# Mutational analysis of a minibinder against a staphylococcal FMN-dependent NADPH-azoreductase

The binder covers a patch of loops and adjoining helices on the FMN-dependent NADPH-azoreductase of Staphylococcus. This surface combines small aliphatic side chains and accessible backbone groups with tyrosines and glutamates. All structures and binding outcomes described here are computed, not measured.

Target sequence: MKKFMALCGSNHRNSQNQKLLLDLKQSLSTNHTFQIYNKIYDFPIFHSNIEYEDYPTIIKNFMNDIEQSDHIVIATPEYIKGVPAALKNALEWLVASAVLYDKPVSFIVNSPHGESCYQSLLKHLKILNPQMQEEGMLLISGKDRLRNEDGTFCSLKTQKEVAEFLTFLEKN

Starting binder, 80 residues: SIEFRARLPNPADQRKAKRVFNRAVAVLEQAAAVPSDSEDARDPRSVGDLQIKRFGELLTKNGVKDMSNLEALRARRRQV

Here is the predicted structure of the unmutated complex.
Amino acid sequence: MKKFMALCGSNHRNSQNQKLLLDLKQSLSTNHTFQIYNKIYDFPIFHSNIEYEDYPTIIKNFMNDIEQSDHIVIATPEYIKGVPAALKNALEWLVASAVLYDKPVSFIVNSPHGESCYQSLLKHLKILNPQMQEEGMLLISGKDRLRNEDGTFCSLKTQKEVAEFLTFLEKN
Amino acid sequence: SIEFRARLPNPADQRKAKRVFNRAVAVLEQAAAVPSDSEDARDPRSVGDLQIKRFGELLTKNGVKDMSNLEALRARRRQV
Repeated sequence: MKKFMALCGSNHRNSQNQKLLLDLKQSLSTNHTFQIYNKIYDFPIFHSNIEYEDYPTIIKNFMNDIEQSDHIVIATPEYIKGVPAALKNALEWLVASAVLYDKPVSFIVNSPHGESCYQSLLKHLKILNPQMQEEGMLLISGKDRLRNEDGTFCSLKTQKEVAEFLTFLEKN
Repeated sequence: SIEFRARLPNPADQRKAKRVFNRAVAVLEQAAAVPSDSEDARDPRSVGDLQIKRFGELLTKNGVKDMSNLEALRARRRQV
């Protein structure tokens, strides 16, 4: 049994990335928990002169939720060739902590382009010393993002990649 | 390189102390490769100082008498 904690870089319930996290939640084995964390847009902007002991309660709770999880899953669009500001800010709050050290982290960038965001997110996460593997890193872009009316991906390539990503989550 | 060896009686604190120790080592190795910026709390040296402080607090909280693992972190910090 594993406790997954998921972060979404966009703030909309109807976002493609929120839908993707819901798809993952529905597809995982029922003996796992998959919590979609939805508070990163409530975080104050990080500033470097705040003492760690004085971090806001919402941040302390965020760090505790990460500590109690077995695997972090991130789904995000690309905003202005980068990681969305709220997600970047959440990561900045974690720099002074050890909560991600050797913790499994996986991500999907799901955006019309996404290449710049993918590379930036990889670099940002590496600073936090998590456990990451290529099987847990996915870019879905362009026409590969299209969905049928029943909600499945039109692209067989995307279907296969998401299935492989799920298989990786189940084993890690 | 220095390795985590401390023994804490509380199992949750043992796991936390190991994680905090290893984060300190990782950021100190990052710091050895870059110029210092003492005005940036995200500077690896500043993050390292915080992890060293937190490691010491975990040892003290758990009544650990052998401080050699903490002293190893402090020694590495002075080199960086």

On helix 1 of the starting binder, Lys16 and Arg19 pair with target Glu67, Asn22 lies against target Tyr101, and Arg23 hydrogen-bonds to the target backbone. On helix 2, binder Val47, Leu50, Gln51 and Arg54 gather around target Tyr52 and Ala96. Each mutant is built on and compared with the template, the best design so far, which is initially the starting binder. Mutations always refer to the binder.

(1) Our model suggests that Lys16→Glu strongly hinders recognition of the target. The original lysine forms a salt bridge with target Glu67, whereas the mutant cannot be placed reliably. Reversing the charge probably turns that attraction into repulsion.

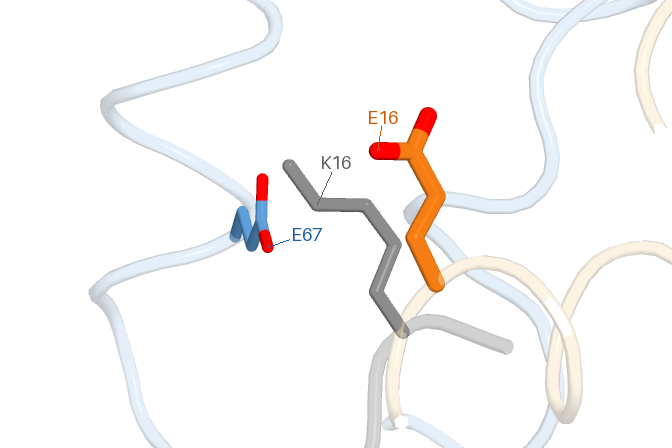
Lys16→Glu beside target Glu67, with the old side chain in gray, the new one in orange and the target residue in blue. The close-ups each come from a single predicted structure, whose polar contacts are dashed; only those that persist from model to model count as bonds in the text.

(2) Arg19→Trp/Arg23→Asn, compared with the template, is predicted to reduce affinity sharply. Binder Arg19 pairs with target Glu67, bonds to the Ala98 backbone and rests against Tyr101. Binder Arg23 hydrogen-bonds to target Asn129 and to the backbone of Val95, Ser97 and Ile127. With both arginines replaced, no dependable binding mode emerges, and the two effects cannot be separated.

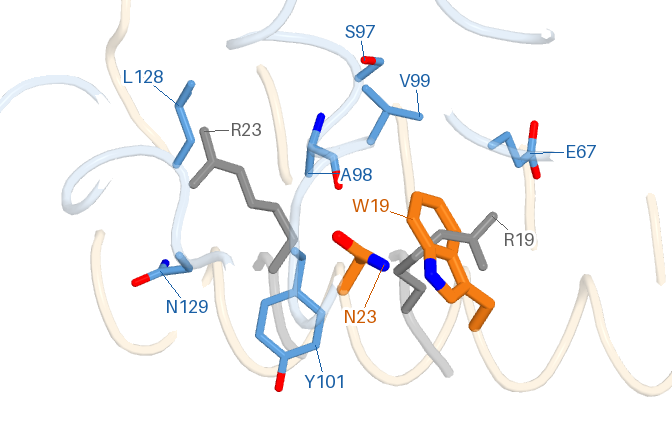
Arg19→Trp/Arg23→Asn with target Glu67, Ala98, Tyr101 and Asn129.

(3) Ala32→Arg/Arg42→Glu likely disfavors complex formation to a large degree. In the template, Ala32 on helix 1 has no persistent target contact, and Arg42 on helix 2 only grazes target Val95. The mutant's placement is uncertain, and such sparse contacts do not explain the loss.

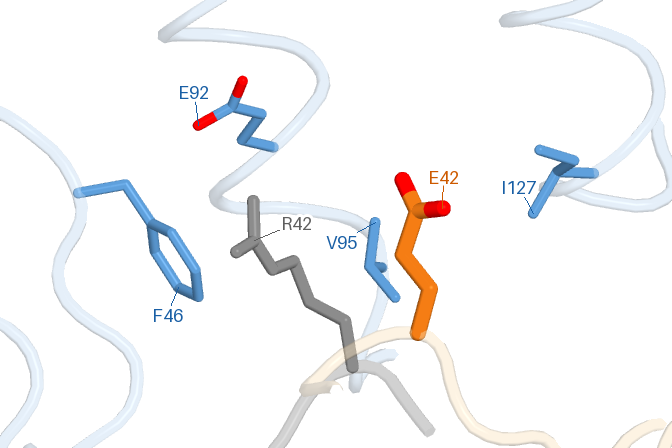
Arg42→Glu with target Phe46, Glu92, Val95 and Ile127.

(4) Our model suggests that Ala41→Glu/Leu50→Phe severely impairs recognition. On helix 2, binder Ala41 lightly brushes target Ser48, while binder Leu50 sits against target Tyr52 and Ala96. The mutant finds no well-defined position. Both new side chains are larger, so crowding is plausible, although the added charge could also contribute.

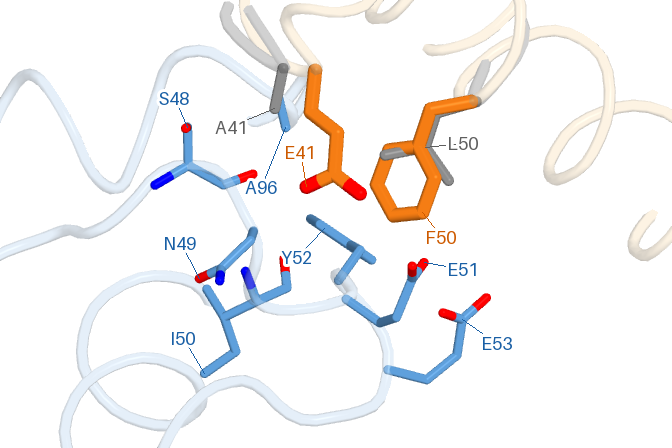
Ala41→Glu/Leu50→Phe, laid onto the template's pose, with target Ser48, Tyr52 and Ala96.

(5) Relative to the template, Arg19→Val/Asn22→Ser is predicted to lower affinity greatly. Both original residues contact target Tyr101, and no reliable complex is obtained with their shorter replacements. Valine also cannot reproduce the salt bridge to target Glu67 or a side-chain hydrogen bond to Ala98, which may account for part of the loss.

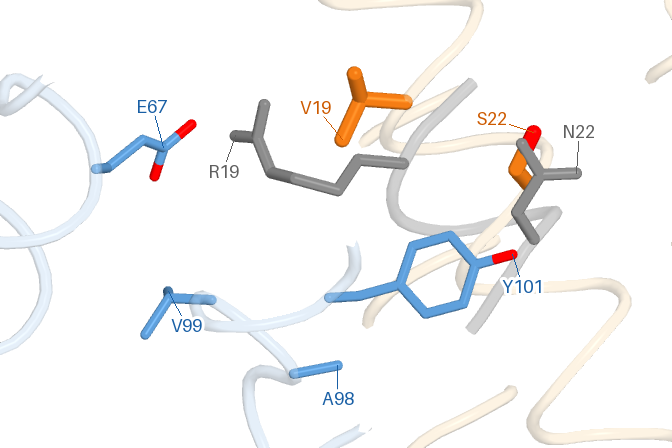
Arg19→Val/Asn22→Ser with target Glu67, Ala98, Val99 and Tyr101.

(6) Arg19→Tyr/Ala26→His likely makes complex formation much less favorable. Tyrosine lacks the charge that pairs with target Glu67, and histidine adds bulk where binder Ala26 just reaches target Tyr101 and Asn129. The new contacts cannot be assigned with confidence. Poor results with tryptophan, valine and tyrosine suggest a need for arginine at position 19, although each comes with a second mutation.

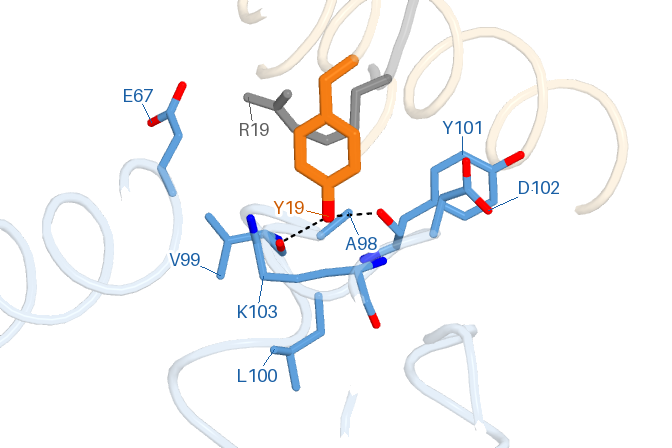
Arg19→Tyr with target Glu67, Ala98, Tyr101 and neighboring residues.

(7) Our model suggests that Arg23→Ile alone greatly hinders recognition. The arginine reaches backbone groups of target Val95, Ser97 and Ile127, whereas the mutant has no convincing placement. A branched hydrocarbon presumably covers this polar site without offering it a hydrogen-bond partner.

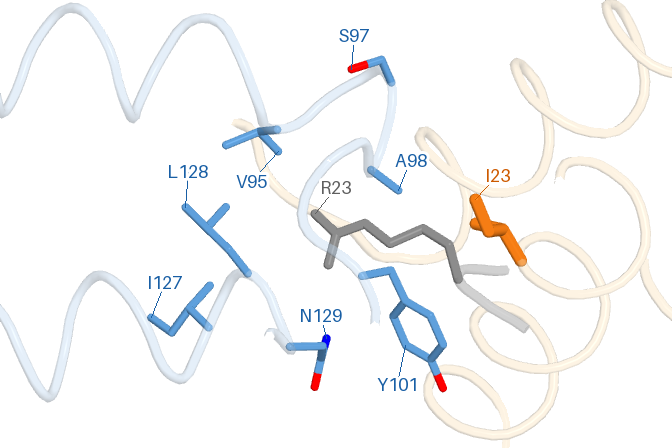
Arg23→Ile with target Val95, Ser97, Ala98, Ile127 and Asn129.

(8) Arg23→Asn/Arg42→Met, compared with the template, is predicted to enhance affinity greatly. Binder Asn23 gives up the arginine's hydrogen bonds and settles against target Ala98 and Tyr101, while binder Met42 makes no lasting contact. The binder shifts: its Arg19 bonds to the backbone of target Ser97, its Val20 meets the same serine, and its Val27 meets target Ile127. These gains apparently outweigh the lost Lys16 salt bridge and the lost packing of binder Val47 and Leu50 against target Ala96 and Tyr52, respectively. Neither mutation can be credited alone, and both enter the template.

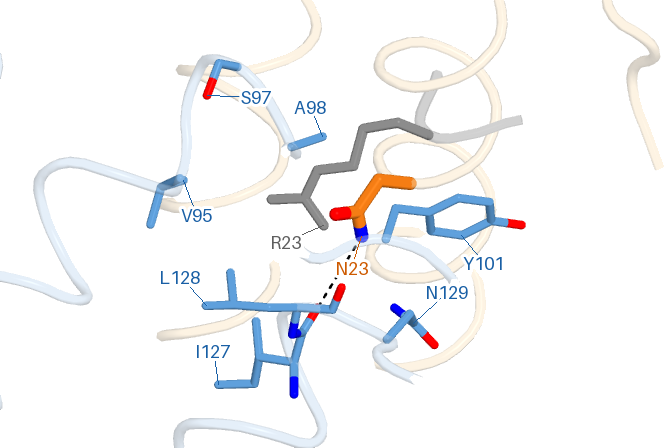
Arg23→Asn with target Ser97, Ala98, Tyr101, Ile127 and Asn129.

(9) Val20→Ala/Arg54→Lys likely disfavors complex formation strongly. In the template, Val20 contacts target Ser97, and Arg54 lies against target Tyr52 and Ala96. The mutant cannot be positioned reliably. Although both changes are conservative, alanine has less reach and lysine lacks the flat guanidinium group, so either may remove useful packing.

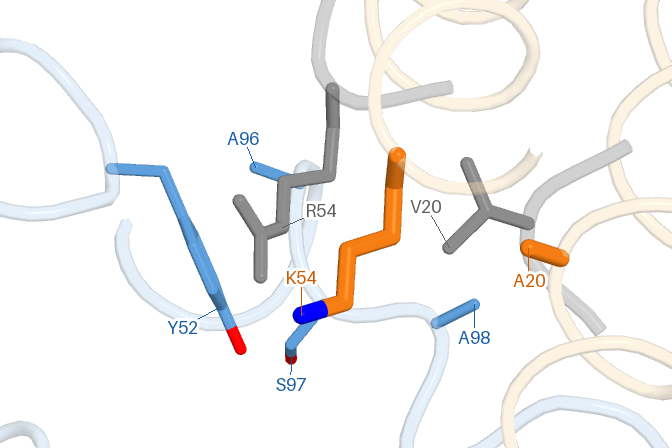
Val20→Ala/Arg54→Lys with target Tyr52, Ala96, Ser97 and Ala98.

(10) Our model suggests that Lys16→Gln enhances recognition. In the shifted pose, the lysine only skims target Glu67, and the glutamine makes similarly faint contact with target Tyr52 and Ser97. Binder Leu50 loses its packing against target Ala96. The positive charge seems dispensable once its salt bridge is gone, but the contacts do not explain the gain. Gln16 is carried forward.

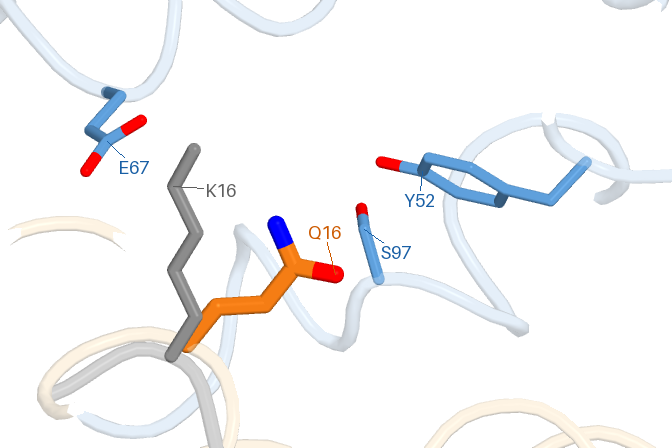
Lys16→Gln with target Tyr52, Glu67 and Ser97.

(11) Against this template, Asn23→Leu/Asp43→Pro is predicted to reduce affinity steeply. Binder Asn23 now hydrogen-bonds to target Asn129 and the Ile127 backbone, while binder Asp43 has only marginal contact with that isoleucine. No trustworthy pose results for the mutant. The leucine side chain cannot make these bonds, and proline may also distort helix 2.

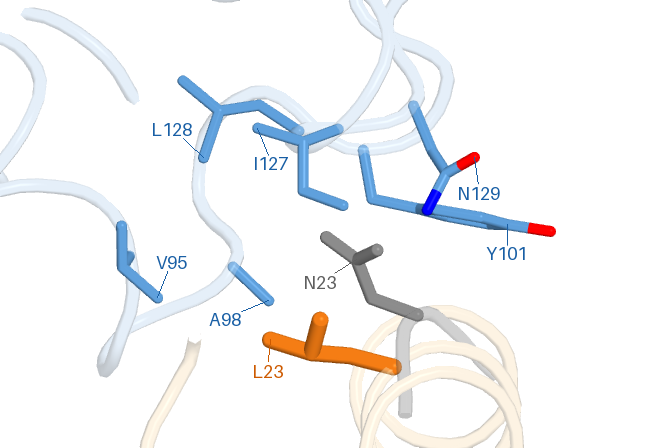
Asn23→Leu with target Ala98, Tyr101, Ile127, Leu128 and Asn129.

(12) Asn22→Asp/Arg54→Asn likely disfavors complex formation by a wide margin. Yet binder Asp22 still meets target Tyr101, and binder Asn54 stays against target Tyr52 and Ala96, adding a bond to the Ala96 backbone. Binder Gln16 and Glu57 also gain hydrogen bonds to target Tyr52. The contacts thus fail to explain the result. One possibility is that a more negative binder is a poorer match for the target's nearby glutamates.

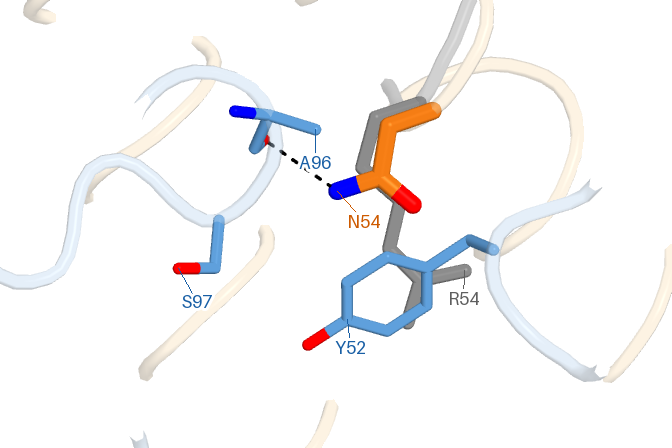
Arg54→Asn with target Tyr52, Ala96 and Ser97.

(13) Our model suggests that Val47→Ala has little effect on recognition. The valine's packing against target Val95 and Ile127 dwindles to a light touch, while binder Gln30 gains a hydrogen bond to the backbone of target Lys126. These changes may offset each other, and the template is unchanged.

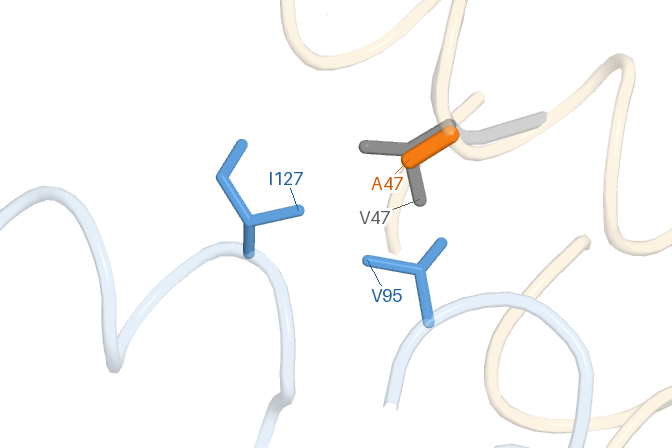
Val47→Ala with target Val95 and Ile127.

(14) Gln30→Ile/Gln51→Leu, compared with the template, is predicted to roughly preserve affinity. Binder position 30 remains in slight contact with target Lys126 and Ile127. Position 51 exchanges packing and a backbone hydrogen bond at target Val95 for packing at Ala96, and binder Gln16 gains a bond to target Tyr52. Neither replaced glutamine appears essential in this setting, but the mutations are not adopted.

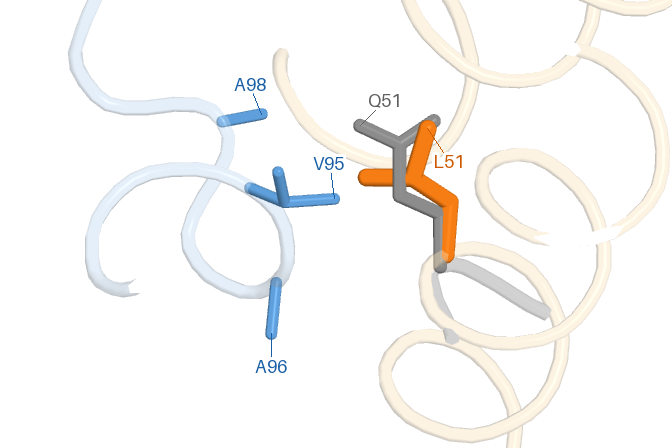
Gln51→Leu with target Val95, Ala96 and Ala98.

(15) Pro44→Ala/Val47→Ala likely favors complex formation. Binder Ala44 just reaches target Ile127, where the proline has no stable contact, and binder Ala47 again loosens the packing against target Val95 and Ile127. Binder Gln30 now bonds to target Asn129 as well as to the Lys126 backbone. Because Val47→Ala alone is about neutral, the gain points to Pro44→Ala, by itself or in combination, perhaps because alanine lets helix 2 adjust more freely. Both mutations join the template.

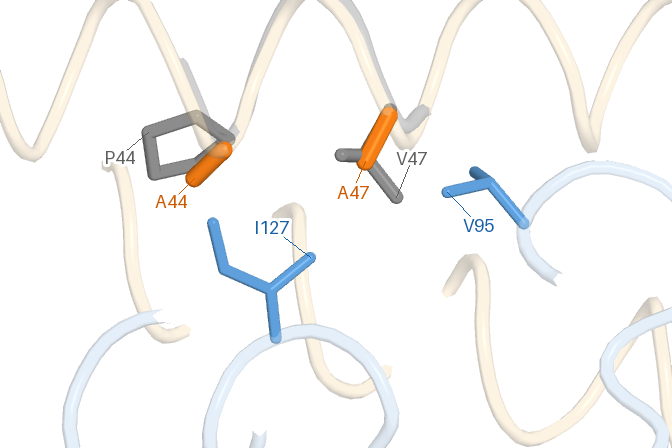
Pro44→Ala/Val47→Ala with target Val95 and Ile127.

(16) Our model suggests that Asn23→Val/Ala26→Tyr strongly hinders recognition. Binder Val23 keeps the packing against target Ala98 and Tyr101 but loses the bond to the Ile127 backbone. Binder Tyr26 presses against target Asn129, and binder Gln30 loses its bonds to target Lys126 and Asn129. The result fits a preference for a polar residue at position 23, although the bulky tyrosine may also displace Gln30.

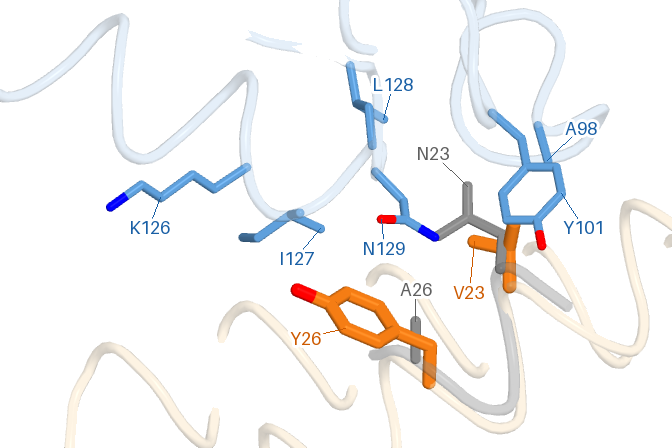
Asn23→Val/Ala26→Tyr with target Ala98, Tyr101, Lys126, Ile127 and Asn129.

(17) Relative to the template, Asn22→Gly/Leu50→Ile is predicted to leave affinity about the same. Glycine retains little contact with target Tyr101, which also loses its packing with binder Arg19. Isoleucine keeps the leucine's contacts with target Val95 and Ala96, but not with Phe46 and Ser48. Compensation may come from a new salt bridge between binder Arg15 and target Glu67, and from new contacts of binder Gln16 with target Tyr52 and Ser97. The template is retained.

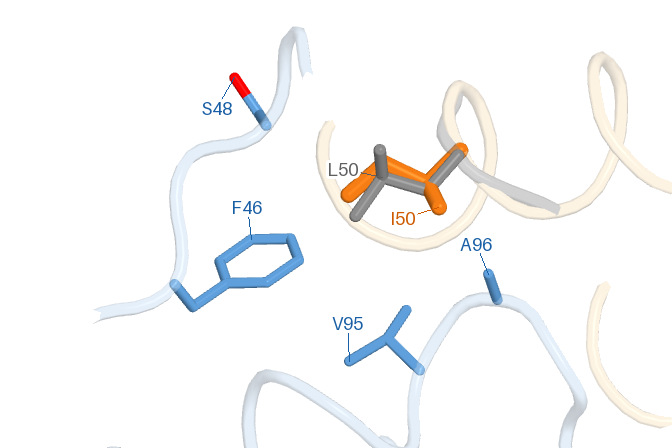
Leu50→Ile with target Phe46, Ser48, Val95 and Ala96.

The best design overall is mutant 15, which carries Lys16→Gln/Arg23→Asn/Arg42→Met/Pro44→Ala/Val47→Ala. It is predicted to bind far better than the starting binder, and its interface is modelled with confidence.

Final sequence: SIEFRARLPNPADQRQAKRVFNNAVAVLEQAAAVPSDSEDAMDARSAGDLQIKRFGELLTKNGVKDMSNLEALRARRRQV

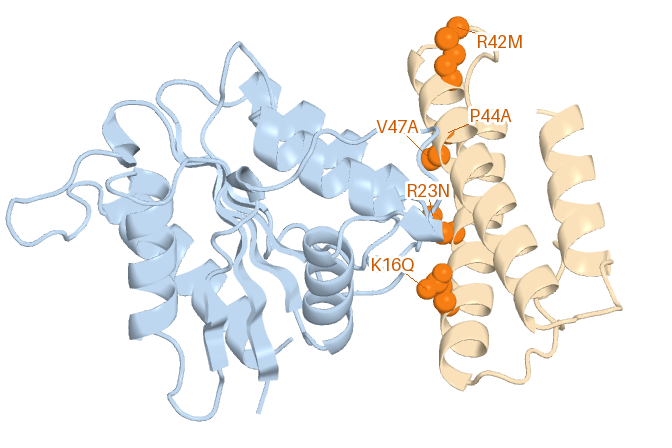
The final complex, with the target in pale blue, the binder in pale orange and the side chains that differ from the start as orange spheres.

The predictions favor a binder whose helix 1 supplies both hydrogen bonds and close packing. Arginine is preferred at position 19, where it pairs with target Glu67 and bonds to the backbone of Ser97 and Ala98. Position 23 favors a polar side chain able to bond to the backbone of target Ile127, with asparagine faring best in designs that also carry Arg19 and Met42. Binder Val20 and Val27 add compact packing against target Ser97 and Ile127, binder Gln30 bonds to target Lys126 and Asn129, and neutral glutamine suits position 16 in this pose.

On helix 2, the predictions favor an aliphatic residue at position 50 against target Val95 and Ala96, arginine at 54 against target Tyr52 and Ala96, and alanines together at 44 and 47. The clearest changes to avoid are glutamate at 16 while it faces target Glu67, and aliphatic residues at 23. On the less certain evidence of paired mutations, the predictions also disfavor replacing binder Arg19 or Arg54, placing aromatic rings at 26 or 50, and adding negative charge near the interface.